The target is a DUF5085 family protein from Eubacteriales.

Target sequence: MINYMKKNNVEYFNLVRYRNWIRQEKLSTLYDELNRVINGNNAKKCGPLISCTHFLRKNGEAIELDFEIMVPIDKDIPLTLEFCMCDKFYIEKVLDIHVVTSKFSFEKEMTEINQYIRENNILPKTATYSFLEKDDNEMIDTHIIFGI

Starting minibinder: MTEEEKKAIKRLEKEIFKELDEVLKDGEEVRFPASDDDDDDKDKKYLILELFQLLNMYNIMVILFQ

A model of the two together, with the target as the first chain:
């Protein structure tokens, strides 16, 4: 299922945040570290997992990302080498693309989304953010959000 | 992670690297979105968008398939 919606804005508050160059193969480790920092400080997630890639590059055989990941939490955590607190995430005038699909249908749904974007002459003004609502091993429930 | 999930992730990795090879030389970087002052034509802008979308799908699947 794909639903396209224009919204006046998207905002979230009090997020733990990472942004740095990282090798693609380290993303699962980064996600584990984020969860450990939240849980280790007795904080709770109170919104979606928000991620985006700002830049891509090759480094020999490796793919490297300027990668951003953040999640709203219910209390502050102390600074670490990798994670900091961010007061607000905000994008004005967005296209919100809600995708609810199986893990095996996801590629097909993304192809349809990319066709829609092209056919409607949409050019994002911001990075394309992914909002992962729930971690369900059988179903993907995510938003693709960007400024227009 | 199931064998079917590993296979899907591996296929996406190959596809991302292939698409990246077509767009970038080694040591170059690409951003999204492109600057408003960028001379890139519309087809190139959509190819770059679609590469970042493929990567976005990969990242979600890696997070979920742990």
């Amino acid at each position: 299922m794909i639903n396209y919606m224009k919204k006046n804005n998207v905002e979230y508050f009090n997020l733990v945040r990472y942004r740095n160059w990282i090798r693609q193969e380290k993303l699962s480790t980064l996600y584990d570290e984020l969860n450990r920092v939240i849980n280790g400080n007795n904080a709770k997630k109170c919104g979606p997992l928000i991620s985006c890639t700002h830049f891509l590059r090759k480094n020999g055989e490796a793919i490297e990302l300027d990668f951003e990941i953040m999640v709203p939490i219910d209390k502050d955590i102390p600074l670490t080498l990798e994670f900091c607190m961010c007061d607000k995430f905000y994008i004005e005038k967005v296209l919100d693309i809600h995708v609810v699909t199986s893990k095996f249908s996801f590629e097909k749904e993304m192809t349809e989304i990319n066709q829609y974007i092209r056919e409607n002459n949409i050019l994002p003004k911001t990075a394309t953010y992914s909002f992962l609502e729930k971690d369900d091993n059988e179903m993907i429930d995510t938003h693709i959000i960007f400024g227009i | 992670m199931t064998e079917e999930e590993k296979k899907a992730i591996k296929r996406l990795e190959k596809e991302i690297f292939k698409e990246l090879d077509e767009v970038l030389k080694d040591g170059e970087e690409v951003r999204f979105p492109a600057s408003d002052d960028d001379d890139d034509d519309k087809d190139k802008k959509y190819l770059i968008l679609e590469l970042f979308q493929l990567l976005n799908m990969y990242n979600i699947m890696v997070i979920l398939f742990q």

Every structure and outcome here is computed, and none has been measured in an assay.

If the binder carried Val30→Ala + Tyr46→Met, would you predict stronger or weaker binding than for the parent, the best design so far?

Result: Much weaker, as predicted. Tyr46, in the binder's second helix, lies against target Ile117, Arg118, Ile122 and Leu123 and hydrogen-bonds to the Ile122 backbone. Methionine, with no ring or hydroxyl, keeps only Arg118. In the binder's strand, Ala30 retains the backbone pairing with target Leu56 but loses valine's side-chain contact. Either loss could be responsible.

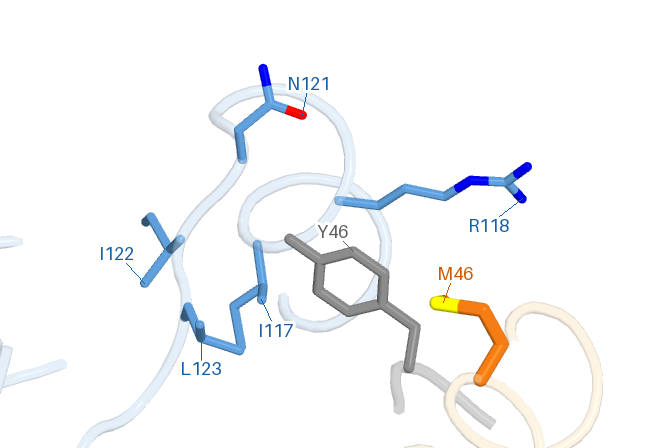
Tyr46→Met beside target Ile117, Arg118, Ile122 and Leu123, with the old side chain gray, the new one orange and target residues blue. Each close-up shows one of several predicted models, with close polar atoms joined by dashes; the text follows the consensus of the predictions, so the two can differ.

After Leu51→Phe + Gln66→Thr, how well is the binder expected to bind?

Result: Probably less well than the parent. In the second helix, Phe51 meets target Leu56 just as leucine did, so the extra bulk finds no new partner. At the binder's tail, the shorter threonine only grazes target Ser28, where glutamine rested. Binder Phe17 and Leu20 also slip off target Lys58.

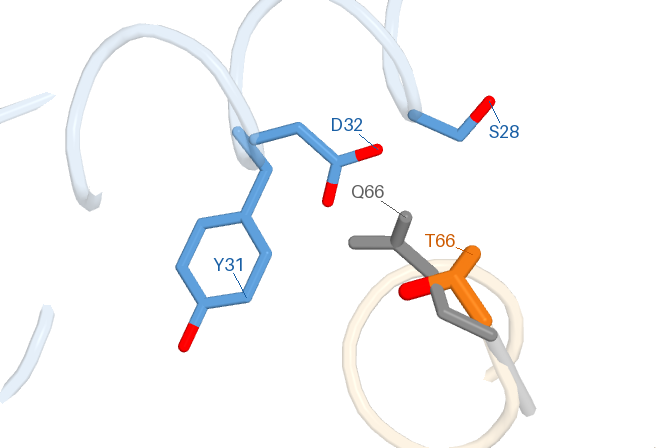
Gln66→Thr near target Ser28, Tyr31 and Asp32.

Rank Pro33→Glu against the parent: which is predicted to bind more strongly?

Result: The parent, by a wide margin. Pro33, in the loop after the binder's strand, sits against target Thr126, whereas glutamate finds no lasting partner. Proline's rigid ring may both supply a snug surface and hold the loop in shape. Farther off, the salt bridge from binder Arg11 to target Glu107 disappears.

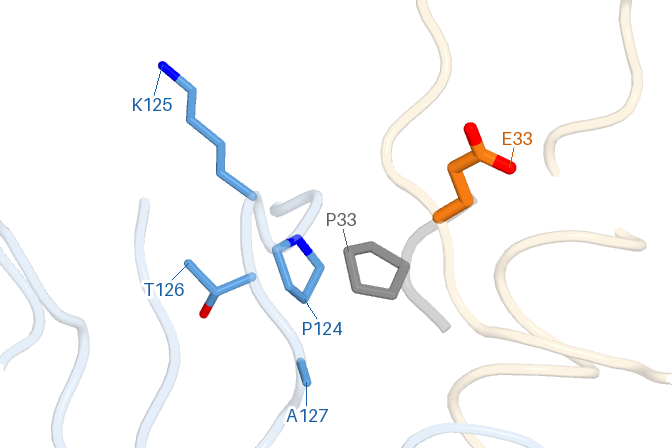
Pro33→Glu beside target Pro124, Lys125, Thr126 and Ala127.

Can the Asp21→Lys + Gln53→Glu + Phe65→Tyr mutant out-bind the parent in the model?

Result: No, it falls short. Lys21, in the first helix, gives up a salt bridge with target Lys58, though it gains backbone hydrogen bonds and touches target Ile63. In the second helix, Glu53 keeps target Met110 but loses glutamine's contact and hydrogen bond with Asn114, perhaps because a carboxylate cannot donate one. Tyr65 stays against target Lys103. The individual costs cannot be separated.

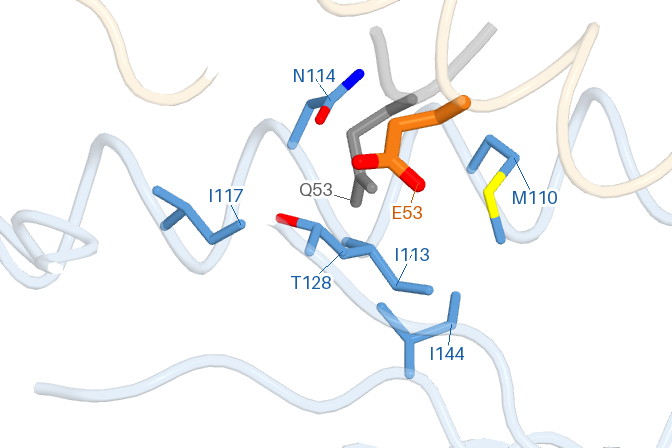
Gln53→Glu among target Met110, Ile113, Asn114 and Thr128.

What is the predicted effect of Ile16→Thr + Leu24→Tyr on binding?

Result: Strongly unfavourable. Ile16, in the first helix, makes a hydrophobic contact with target Ile63 that the smaller, polar threonine does not sustain. In the following loop, Tyr24 improves on leucine's glancing touch, lying against target Lys58 and hydrogen-bonding to its backbone. New contacts alone are evidently no guarantee, and the binder also loses its salt bridge to target Glu107.

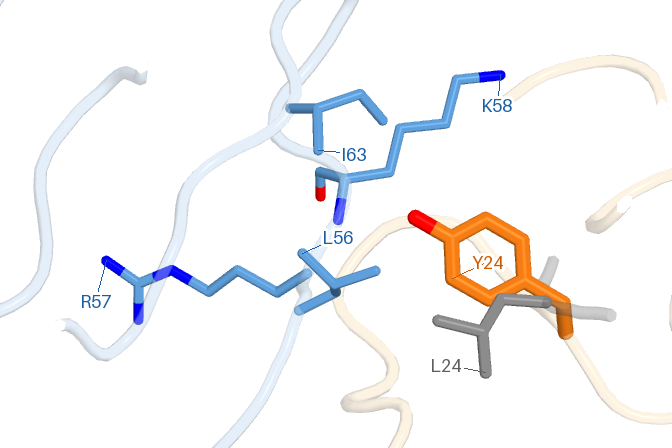
Leu24→Tyr near target Leu56, Arg57, Lys58 and Ile63.

Give a verdict on Arg11→Lys + Phe17→Arg: tighter, looser or the same predicted binding?

Result: Tighter, and this mutant becomes the parent. Both positions lie in the first helix. Lys11 preserves the salt bridge with target Glu107. Phe17 leaned on target Lys58, Glu61 and Ile63; arginine keeps Ile63 and hydrogen-bonds to the Glu61 backbone, which may suit this partly polar edge. Binder Asn56 also gains hydrogen bonds to target Thr128. Neither mutation is tested alone.

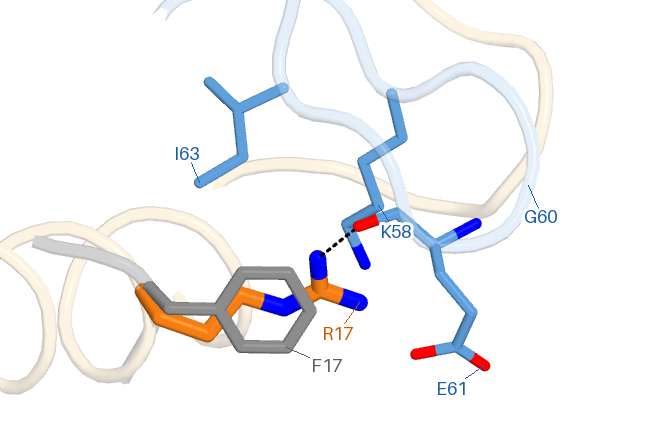
Phe17→Arg beside target Lys58, Gly60, Glu61 and Ile63.

With Arg31→Trp + Glu50→Met, would you expect a stronger or weaker binder?

Result: Far weaker in the prediction. On the strand, Trp31 rests on target Phe55 as arginine did, gaining no other partner. In the second helix, Met50 still touches target Asn114 but cannot replace glutamate's salt bridge with Arg118. That lost charge pair is a plausible cause, though the bulky tryptophan may contribute.

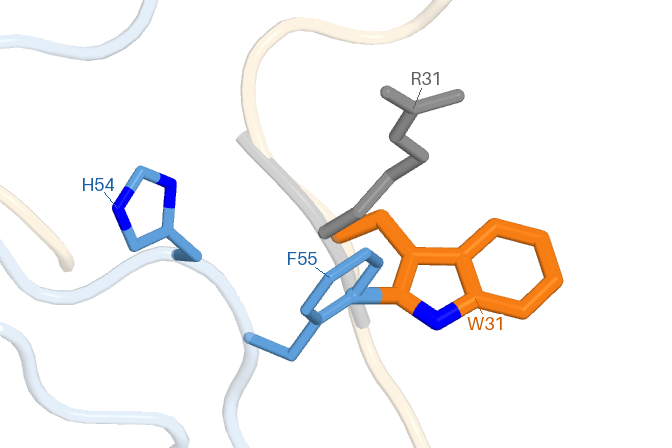
Arg31→Trp next to target His54 and Phe55.

How well should the binder bind after Glu5→Val + Pro33→Ile + Tyr46→Phe?

Result: Probably less well than before. Val5, in the first helix, touches target Lys103 but forfeits the salt bridge. Ile33 leaves target Lys125 and Thr126 and merely brushes Pro124. Phe46 keeps much of tyrosine's packing but has no hydroxyl for the target's Ile122 backbone. Each mutation removes something, so no single one can be blamed.

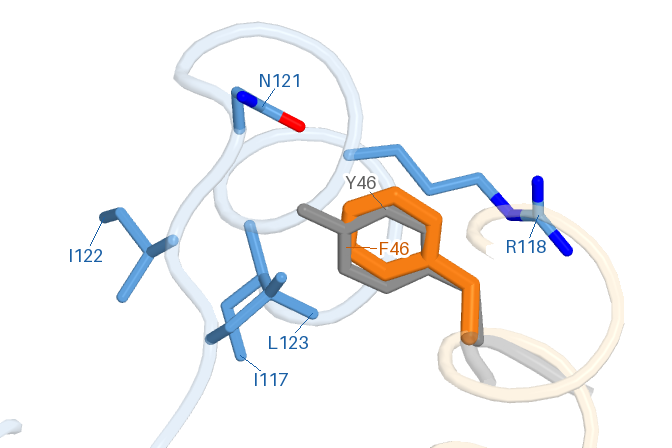
Tyr46→Phe among target Ile117, Arg118, Asn121, Ile122 and Leu123.

Which does the model rank as the stronger binder, Leu49→Thr or the parent?

Result: The parent, and by a lot. Leu49, in the second helix, fits against target Ile117 and Pro124. Threonine holds neither, probably being too short and polar for this hydrophobic patch. Nearby, binder Asp43 loses its salt bridge to target Arg118, and binder Tyr46 its hydrogen bond, suggesting that the leucine steadies its neighbours.

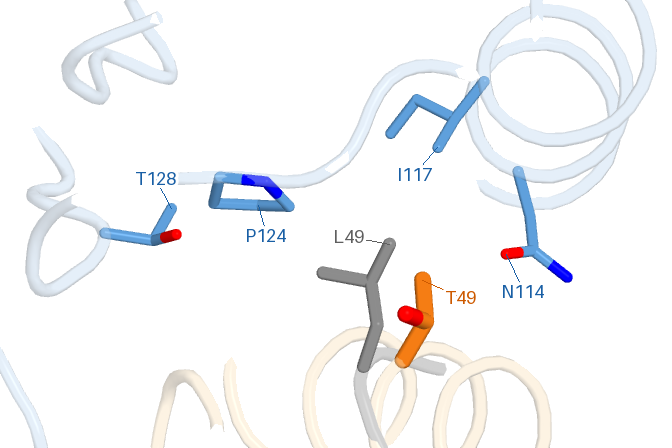
Leu49→Thr facing target Asn114, Ile117, Pro124 and Thr128.

Is the Leu55→Thr mutant predicted to out-bind the parent?

Result: Yes, and it becomes the new parent. Leu55, in the second helix, touches target Leu56 and Leu65, and threonine keeps only Leu56. That local loss does not explain the gain. A smaller side chain may let the helix settle against the target's strand: binder Phe52 now reaches target His54, and binder Asn59 hydrogen-bonds to target Thr53.

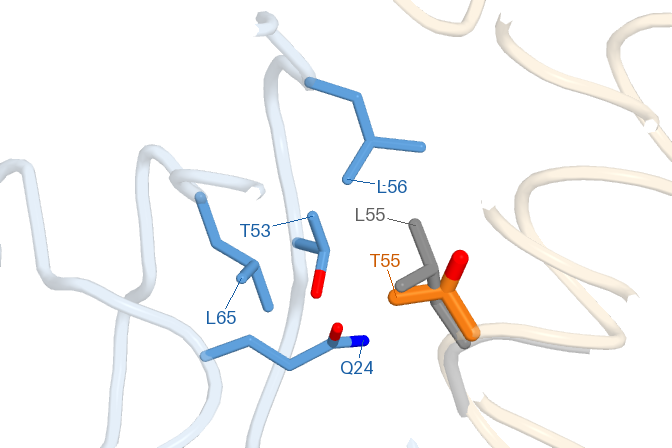
Leu55→Thr near target Thr53, Leu56 and Leu65.

Characterise the computed effect of Asp26→Ala + Tyr46→Asn + Gln53→Asn on binding.

Result: Unfavourable, and markedly so. Loop residue Asp26 only skimmed target Lys58, so alanine has little contact to lose. Asn46 gives up tyrosine's broad packing and hydrogen bond, scarcely reaching target Arg118. Asn53 still touches target Met110 and Asn114 but lacks the hydrogen bond to the latter. Position 46 is the likeliest culprit, though it is not isolated.

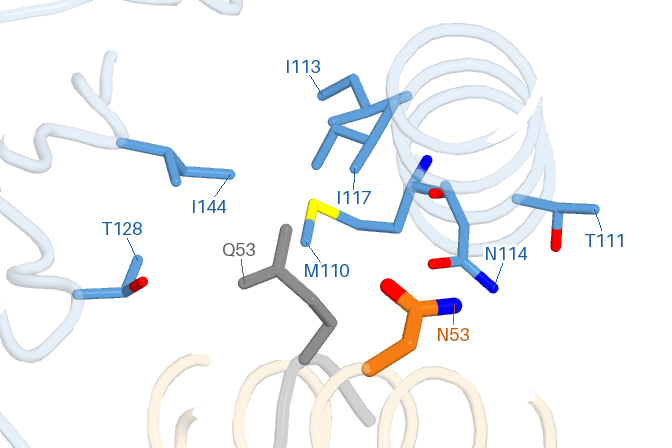
Gln53→Asn among target Met110, Ile113, Asn114 and Thr128.

Is predicted binding tighter, looser or the same with Glu13→Arg + Phe65→Tyr?

Result: About the same, so the parent stays. In the first helix, Glu13 had no stable partner, and arginine only flicks past target Gln24, Glu25 and Ile63. At the end of the second helix, Tyr65 keeps target Lys103 and Asn137 and adds a hydrogen bond to the Asn137 backbone. Such a peripheral bond may be worth little when water competes for it.

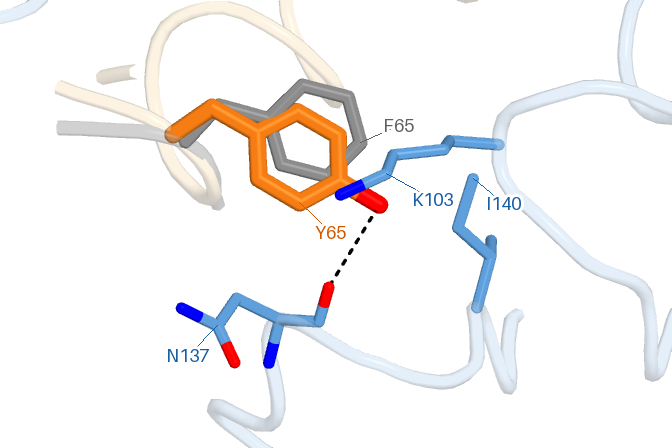
Phe65→Tyr beside target Lys103, Asn137 and Ile140.

If Ala8→Leu + Ile63→Tyr + Gln66→Asn were made, would you predict a stronger or weaker binder?

Result: Stronger, and all three carry forward. Leu8, in the first helix, reaches target Lys103, which alanine did not. Late in the second helix, Tyr63 keeps isoleucine's contacts with target Tyr31 and Leu49, extends to Leu132 and Asp135, and hydrogen-bonds to Lys45 and Asp135. A hydroxyl-tipped ring seems suited to this hydrophobic site with a charged rim. Asn66 retains target Ser28 and Asp32 and adds a hydrogen bond to the Ser28 backbone. The credit belongs to the set.

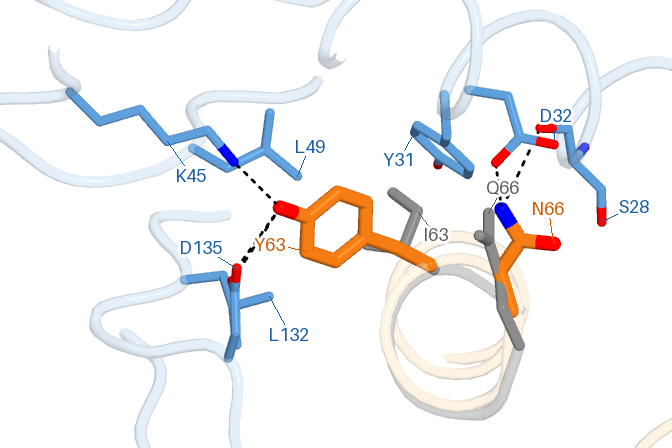
Ile63→Tyr and Gln66→Asn with target Ser28, Tyr31, Asp32, Lys45, Leu49, Leu132 and Asp135.

After Glu29→Arg + Met57→Gln + Leu64→Val, what binding would you expect?

Result: Probably far poorer than before. The model cannot place this mutant reliably, so only the old contacts offer clues. Glu29, just before the strand, lies on target Trp21 and Phe55. In the second helix, Met57 covers target Phe106, Glu107 and Met110, while Leu64 nestles among Leu132, Ile140 and the Asp135–Asn137 loop. Reversed charge, added polarity and shorter reach could each do harm.

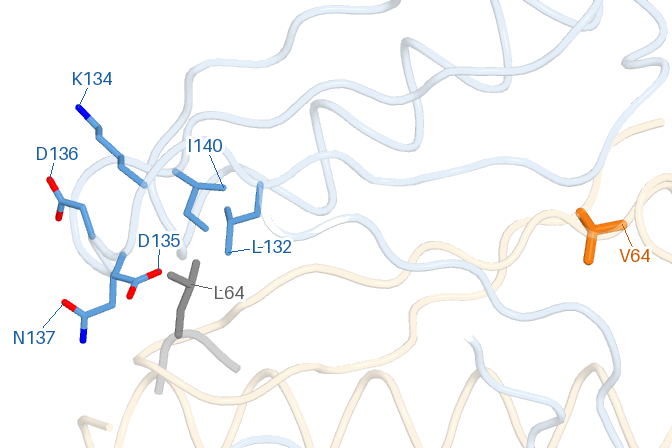
Leu64→Val near target Leu132, Asp135, Asn137 and Ile140, with the mutant laid onto the parent's pose.

Rank Arg31→Thr + Asn59→Ala against the parent for predicted binding.

Result: They look equivalent, and the parent is kept. Thr31 still touches target Phe55 and hydrogen-bonds to the His54 backbone, although binder Phe32 loses its pairing there. In the second helix, Ala59 keeps target Tyr31 and Phe67 but drops the hydrogen bond to Thr53. Either these side chains matter little or gains and losses cancel.

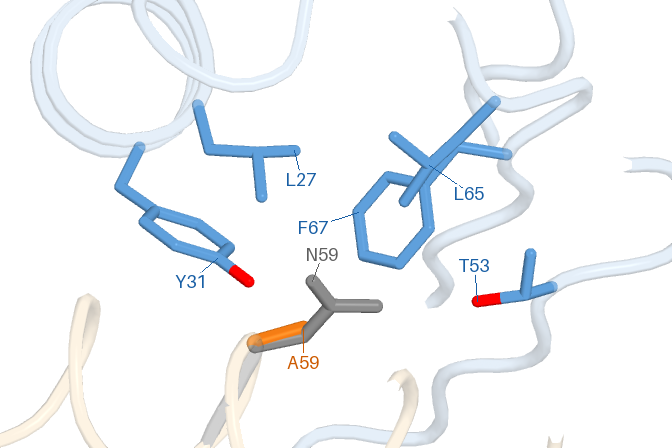
Asn59→Ala among target Tyr31, Thr53 and Phe67.

Can Ile60→Met out-bind the parent, going by the prediction?

Result: No, it ties, and the parent stands. In the second helix, both side chains touch target Phe106 and Leu132, with methionine exchanging Ser130 for Ile140 and Thr142. Meanwhile binder Glu5 loses contacts with target Lys103 and Asn137. The site appears to accept either hydrophobic shape.

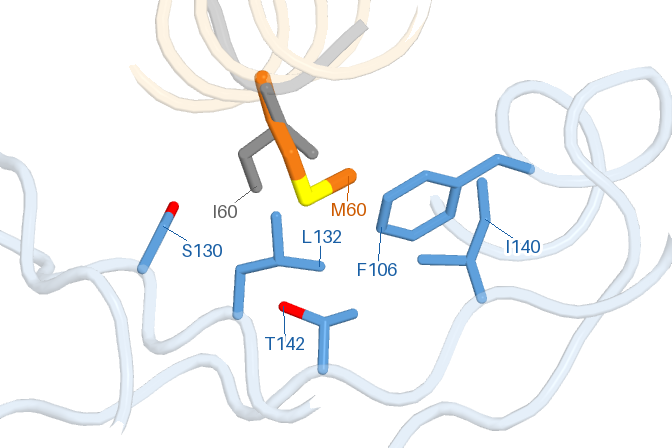
Ile60→Met facing target Phe106, Ser130, Leu132, Ile140 and Thr142.

The best design carries Ala8→Leu + Arg11→Lys + Phe17→Arg + Leu55→Thr + Ile63→Tyr + Gln66→Asn. It has a confidently modelled interface and is predicted to bind far better than the starting design.

Final sequence: MTEEEKKLIKKLEKEIRKELDEVLKDGEEVRFPASDDDDDDKDKKYLILELFQLTNMYNIMVYLFN

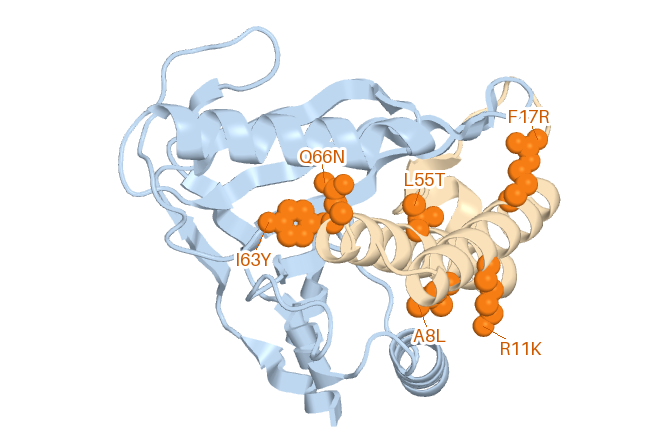
The final complex, with the target pale blue, the binder pale orange and the side chains that differ from the start as orange spheres.

The predictions favor a long helix laid along the target, with a short strand pairing with target His54 and Leu56. The clearest evidence, from single mutations, supports leucine at binder position 49 against target Ile117, proline at 33 against target Thr126, and threonine over leucine at 55. Position 60 takes isoleucine or methionine.

Combined mutations suggest the rest. They favor tyrosines that both pack and hydrogen-bond at binder positions 46 and 63, glutamate at 50 for target Arg118, glutamine at 53 for target Asn114, and hydrophobic side chains at 30, 57 and 64. At the edges, the binder's Leu8, Lys11, Arg17 and Asn66 belong to improved mutants, while positions 13, 59 and 65 look tolerant.

The predictions argue against shrinking or adding polarity to the residues facing target Ile117, replacing the loop proline, and giving up salt bridges to target Lys58, Lys103 or Arg118. Extra bulk that reaches no new partner shows no benefit.